Student: The target is a single-stranded DNA-binding protein from Demequina: MFRTRASLSGFIVSEPALTATERGDARLYVRVGQEHFHRGEDGSFTPLEPTFHDLVVFGRTAERAAEHLAKGDRFIAEGRIRRFTRVGTDGVETDAEEFVAARIGHDVARTSYTVERARRAKQEAPAAPEETATQPTPPTLTA

The starting minibinder is: QNFFKSSRSQREREDAFYSIFQDLEDEMEDADPEEYPAILEKYLKKLEKYGLTDLRDEFMEMVADL

This is the structural model for those sequences.
């Protein structure tokens, strides 16, 4: 059986805002939009009004997303919707929702980019001795 | 932001909770499954450090969905 989480795809509407929480954790906030369509009986598609949503990312993923995502970009995210109560400027409580993305990336069908496929991070951190008692010496060479 | 009172405190707790979970998920992604119990214990202690022990069951439920 597949193990799945909620997904959200769309386009980025605001400049991504990277901040730190009070405890110093990275937090990215971005406003996102989704296009919607009505499918006609002849198989055609008619656009509907877009909807707009708040999206947040935490931690290392937030830092990386801030480096690579920009207003106008098309994205796909996996995560969860959180609901909370927001107090408006008039003091009135309202229900609100945010998508908390655990993973986010560019929509490959709508984005041109280059993928760097490297093991670089492990080669640059010569910290702890590796467990290689019965194995050949780990590769120490890099490209 | 104009949301400072009790909703700020609630949001701070939720932000900390999701940040801890994101860190766990990222670390598990890079680790072998035999390391998972130690990683989980580490982040459960972080929940305690942040005063989020009341959310431990929810945290464990989310971990089970990974």
């Amino acid at each position: 059986m597949f193990r799945t989480r909620a997904s959200l795809s769309g386009f980025i509407v605001s400049e991504p805002a990277l901040t730190a929480t009070e405890r110093g954790d990275a937090r990215l906030y971005v406003r996102v939009g989704q296009e919607h369509f009505h499918r006609g009986e002849d198989g055609s598609f008619t656009p509907l009004e877009p909807t707009f949503h708040d999206l947040v990312v935490f931690g290392r993923t937030a830092e990386r997303a801030a480096e690579h995502l920009a207003k106008g970009d098309r994205f796909i995210a996996e995560g969860r919707i959180r609901r909370f109560t927001r107090v408006g400027t008039d003091g009135v409580e309202t229900d609100a929702e945010e998508f908390v993305a655990a993973r986010i990336g560019h929509d490959v069908a709508r984005t041109s980019y280059t993928v760097e496929r490297a093991r670089r991070a492990k080669q640059e951190a010569p910290a702890a001795p590796e467990e290689t008692a019965t194995q050949p010496t780990p590769p120490t060479l890099t490209a | 932001q104009n949301f400072f009172k009790s909703s700020r405190s609630q949001r701070e707790r939720e932000d900390a909770f999701y940040s801890i979970f994101q860190d766990l998920e990222d670390e598990m992604e890079d680790a072998d499954p035999e390391e998972y119990p130690a990683i989980l214990e580490k982040y459960l202690k972080k929940l305690e450090k942040y005063g989020l022990t009341d959310l431990r069951d929810e945290f464990m439920e989310m971990v089970a969905d990974l």

Where do they meet?

Tutor: Mainly along binder helix 2, which crosses target strands bearing F58, F84 and V100, amid arginines such as R23, R27, R80 and R82. No binder here has been made or tested, so all structures and outcomes are predictions. Each mutant is compared with the reference, the best design so far.

Student: Is the D15Q, L66F mutant an improvement over the start?

Tutor: No, it's predicted to be a large step backward. D15 bridges target R27 and R82, which neutral glutamine cannot do, while L66 only grazes the target. The lost charge is a plausible cause, but two changes are involved and the mutant's pose is uncertain.

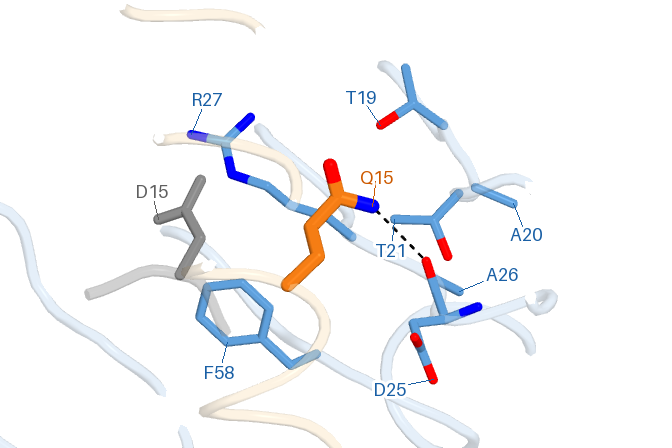
D15Q near target T21, R27 and F58, with the old side chain gray, the new one orange and target residues blue. Dashes in these pictures mark polar contacts in a single prediction; the text follows the consensus of the predictions, so the two can differ.

Student: I'm tempted to drop F3Q with A64W. Would I miss a better binder?

Tutor: No, predicted binding is about the same. Q3 loses a faint contact with target R86, and W64 merely brushes target R3, where A64 makes a backbone hydrogen bond. Both positions seem peripheral.

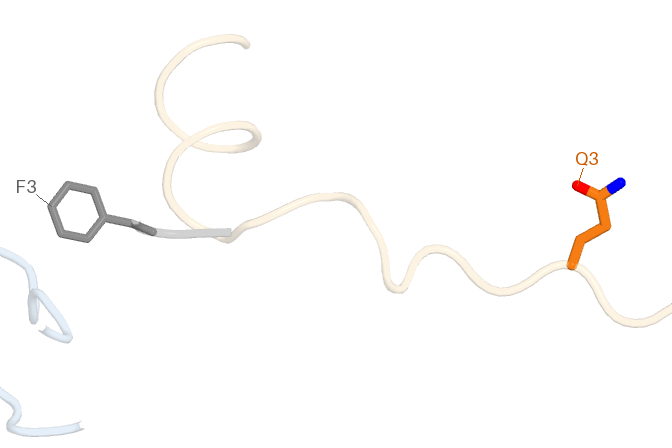
F3Q, with the old binder laid onto the new pose and no target residue close enough to draw.

Student: Is S19Y with E25D going to bind worse?

Tutor: Yes, that's the prediction, with no reliable pose. S19 sits against target D25 and F58, where tyrosine may not fit. Shortening binder E25 could also strain its salt bridges to target R5 and R103.

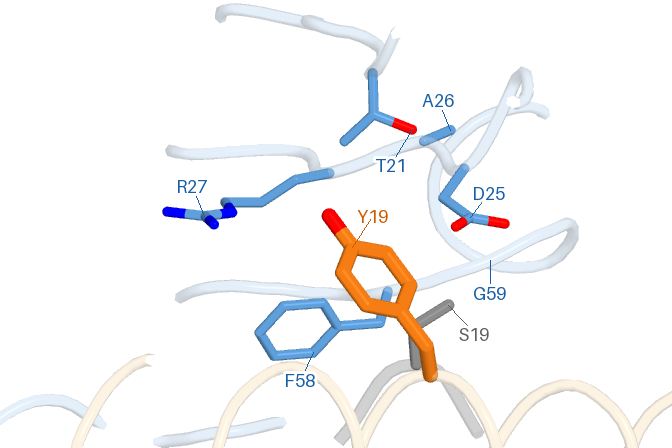
S19Y beside target T21, D25 and F58.

Student: Does D23E with M62K improve on the reference?

Tutor: No, it's modelled as a step backward, and its placement is doubtful. Position 23 stays acidic near target D25. M62 rests against target R80, so lysine there might be repelled.

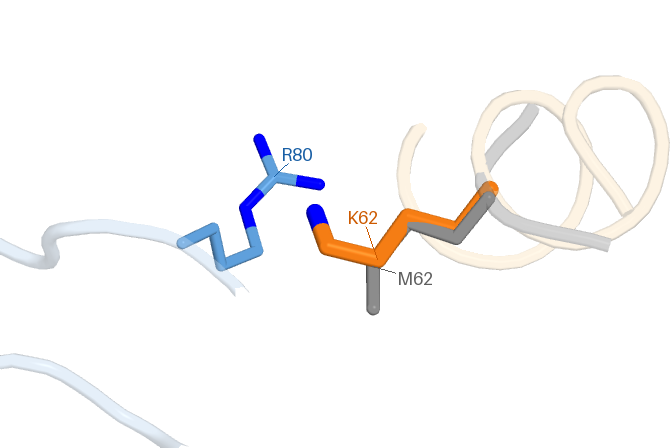
M62K beside target R80.

Student: Would skipping E12N cost me a better binder?

Tutor: No, it's expected to bind about the same. Asparagine replaces a like-charge encounter with target E22 with a hydrogen bond, but binder R8 loses its salt bridge to E22. The effects may cancel.

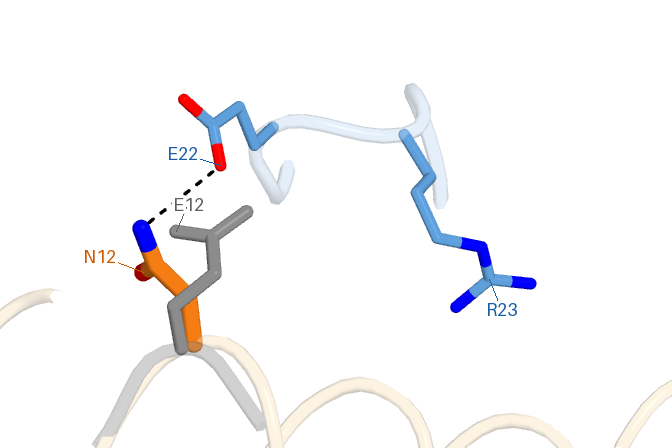
E12N near target E22 and R23.

Student: Will Y18N bind worse?

Tutor: No, about equally in the prediction. Y18 lies against target F58, R82 and V100. Asparagine keeps F58 and V100 and hydrogen-bonds to target R80, though binder R11 leaves target F84 and D15 loses its bridge to R82. The ring appears dispensable.

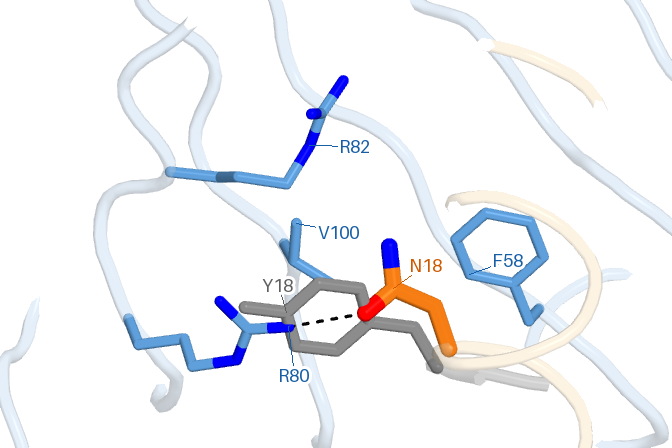
Y18N among target F58, R80, R82 and V100.

Student: Is K46E with D65E an improvement?

Tutor: Yes, a predicted improvement, and the new reference. Neither old residue has a steady contact, whereas E46 bridges target R23 and E65 bridges target R80. Binder S19, I20 and D23 also engage R23, although R8 and E14 lose salt bridges. Acids plausibly suit these arginines, but the credit can't be divided.

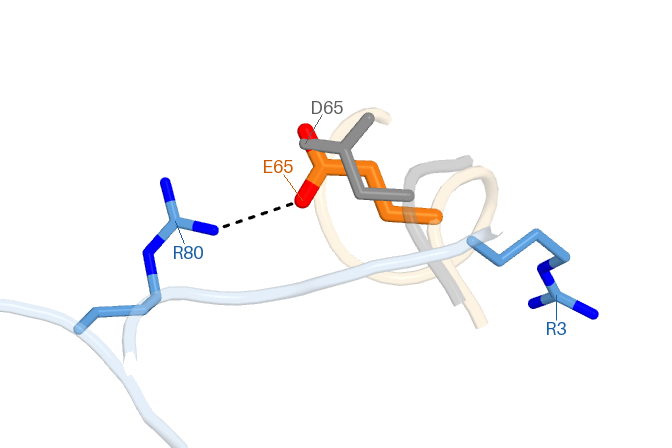
D65E near target R3 and R80.

Student: Would I miss anything by dropping Y18K with D26Y?

Tutor: No, drop it; predicted binding declines sharply. K18 bridges target E98 but leaves V100, and Y26 gives up the contact with target R60. The pose shifts, gaining some contacts while R11 and D15 lose salt bridges. A positive charge beside target R82 may be part of the trouble.

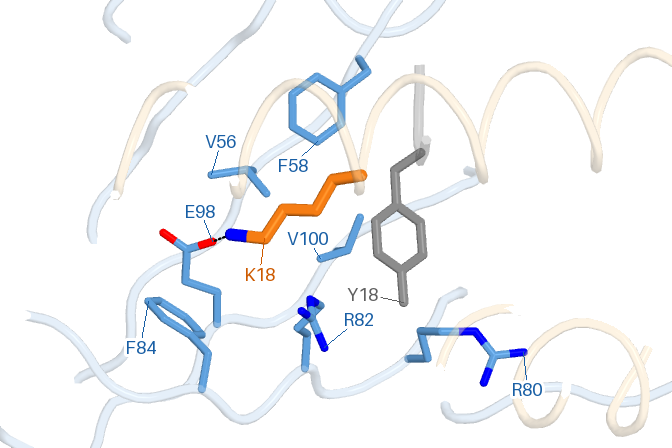
Y18K among target F58, R80, R82, E98 and V100.

Student: Does E12D with E46L bind worse?

Tutor: Yes, it's computed to be worse. D12 still puts a negative charge by target E22, and L46 gives up the salt bridge to target R23. That loss seems the likelier cause.

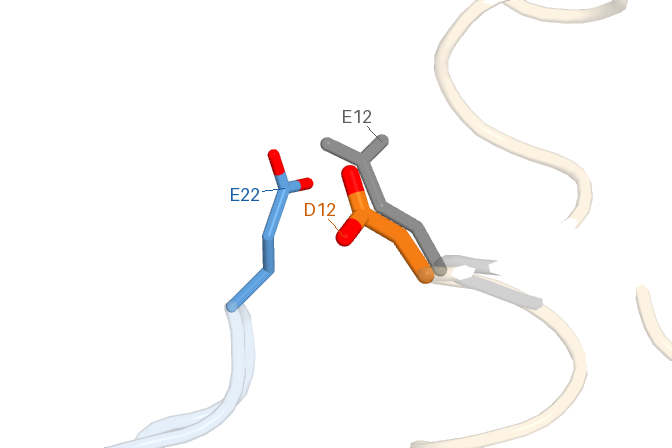
E12D beside target E22.

Student: Does A16I with S19G beat the reference?

Tutor: Yes, it's predicted to, and both changes carry forward. I16 offers more hydrocarbon to target E22 and R23, which alanine already touches. G19 gives up a hydrogen bond to R23 and only skims target D25 and F58. R8 regains its bridge as E65 loses its own. The helix may settle more snugly, through either change.

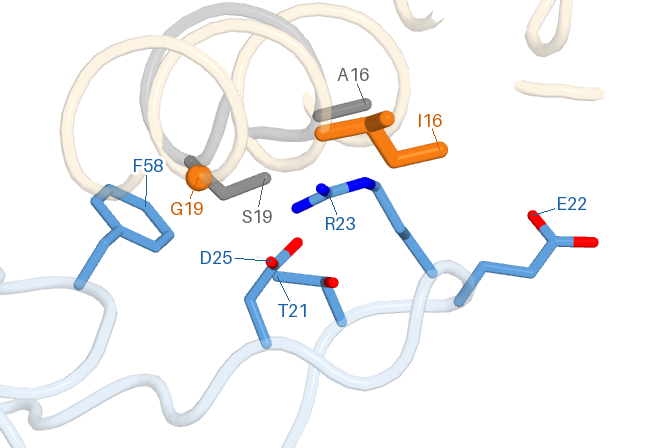
S19G and A16I near target E22, R23, D25 and F58.

Student: Would leaving out Y18W with G19V lose a better binder?

Tutor: No, modelled binding falls a long way. W18 touches the same target residues as tyrosine, and V19 presses on target D25 and F58. But binder I16 and I20 come off target R23, and Q22 off F58. The added bulk may prop the helix away.

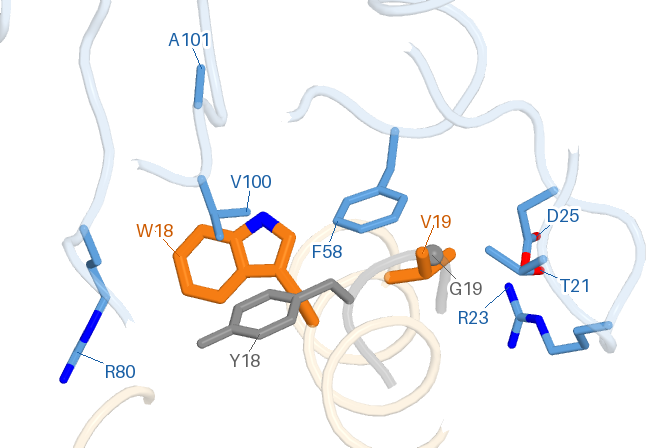
Y18W and G19V near target D25, F58, R80 and V100.

Student: Is E46L alone going to bind worse?

Tutor: Yes, worse by prediction. Leucine can't form the salt bridge with target R23, and binder D26 also loses touch with target R60. This single change suggests that the acid at 46 matters.

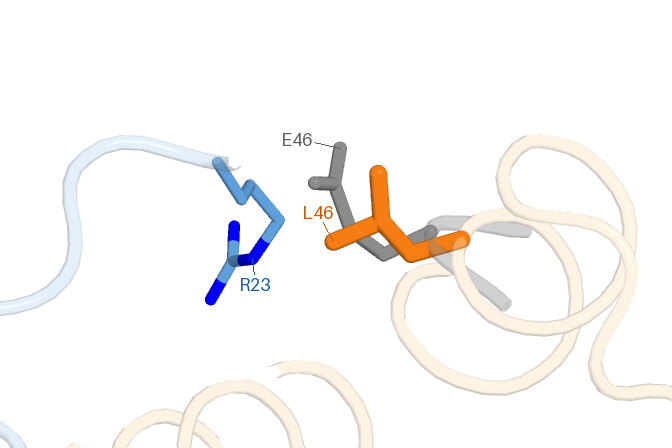
E46L beside target R23.

Student: Is E14L an improvement?

Tutor: Yes, a computed improvement, so it becomes the reference. E14 hardly reaches target R82, while L14 nestles against R82 and F84 and makes a backbone hydrogen bond to R82. Binder Q10 gains target F84 and T85, and E65 regains its bridge, though Q22 loses a hydrogen bond. Close packing seems more useful here than a poorly placed charge.

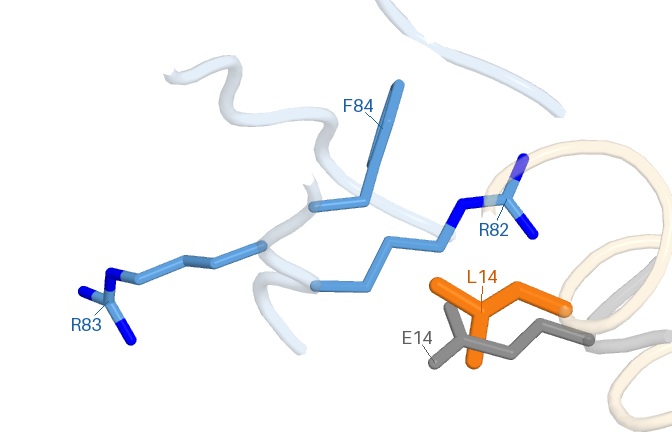
E14L beside target R82, R83 and F84.

Student: If I drop R11V with L66E, do I miss a better binder?

Tutor: No, binding is expected to decline. V11 keeps target F84 and removes a like charge near target R27, but E66 loses a backbone hydrogen bond to target R3, and binder D26 lets go of target R60. The contacts don't show which change is responsible.

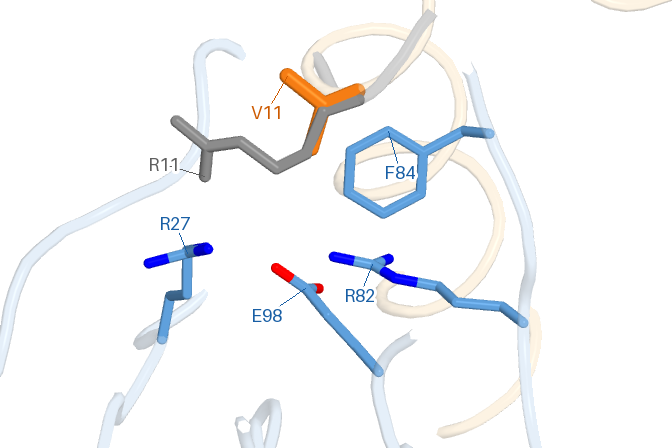
R11V near target R27, R82, F84 and E98.

Student: Will Y18R with E46R bind worse?

Tutor: Yes, far worse in the prediction, with no dependable pose. Position 18 borders target R80 and R82, and E46 pairs with target R23, so repulsion at both places is a reasonable guess.

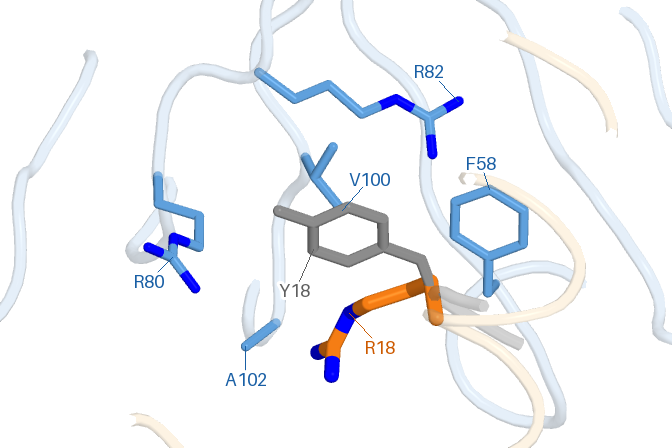
Y18R among target F58, R80, R82 and V100.

Student: Does L14T with Y43L improve on the reference?

Tutor: No, it's predicted to be on par. T14 keeps leucine's contacts with target R82 and F84 and adds a hydrogen bond to R82. L43 loses only a glancing contact with target R23, and binder D26 trades its salt bridge to target R60 for hydrogen bonds. Position 14 apparently needn't be leucine.

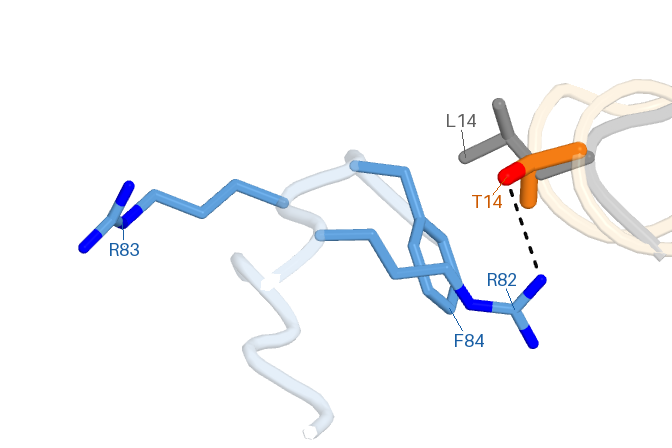
L14T beside target R82, R83 and F84.

Student: I'm tempted to drop R8W with Y18D. Would I miss a better binder?

Tutor: Yes, keep it; predicted binding is better, and it becomes the reference. W8 lies against target E22 in place of a salt bridge. D18 retains target F58 and V100 and bridges both R80 and R82, though binder D26 and E65 lose their bridges. Since neutral asparagine at 18 merely holds level, the charge may help, but W8 could contribute too.

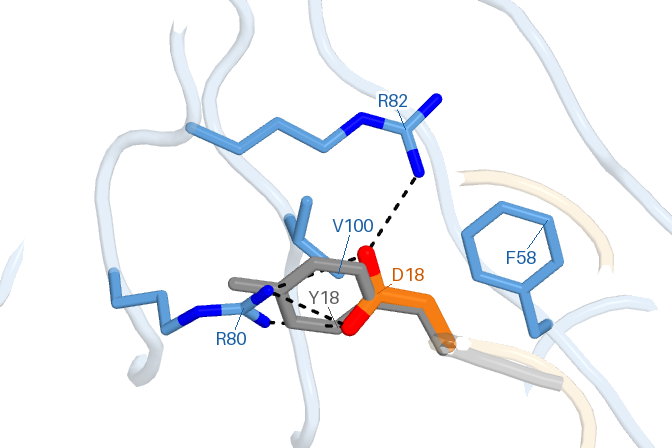
Y18D among target F58, R80, R82 and V100.

Student: Is D23E with A64E going to bind worse?

Tutor: No, about equally, as modelled. E23 still bridges target R23 and stays near target D25, while position 64 still only grazes target R3. Binder Q10 slips off target F84 at no evident cost.

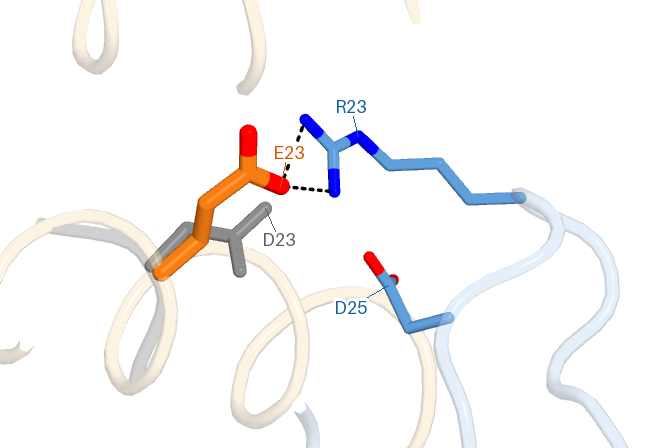
D23E near target R23 and D25.

Student: Which design comes out best overall?

Tutor: The one carrying R8W, E14L, A16I, Y18D, S19G, K46E and D65E. It has a confidently modelled interface and is predicted to bind far better than the start: QNFFKSSWSQRERLDIFDGIFQDLEDEMEDADPEEYPAILEKYLKELEKYGLTDLRDEFMEMVAEL

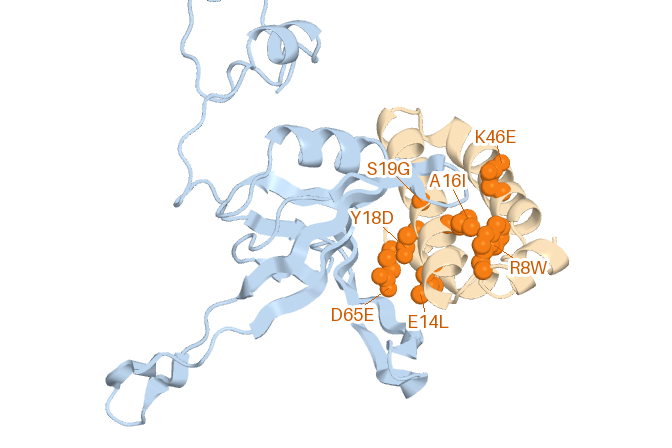
The whole final complex, with the target pale blue, the binder pale orange and side chains that differ from the start as orange spheres.

Student: So what does this target want from a binder?

Tutor: The predictions favor acids placed against its arginines. Binder D15 pairs with target R27 and R82, D18 with R80 and R82, and D23 and E46 with R23, while E25, E29 and D30 reach R5, R103 and R60. Of these, E46 has the most direct support.

They also favor close packing along helix 2: leucine or threonine at 14 against target R82 and F84, isoleucine at 16 against target E22 and R23, and a tiny residue at 19 by target D25 and F58. Binder positions 3 and 64 look tolerant.

Avoid removing the acid at 46. From mutants with paired changes, and so less certainly, the predictions also argue against neutralizing D15, adding bulk at 19, and placing positive charge at 18, 46 or 62, where the target already has arginines.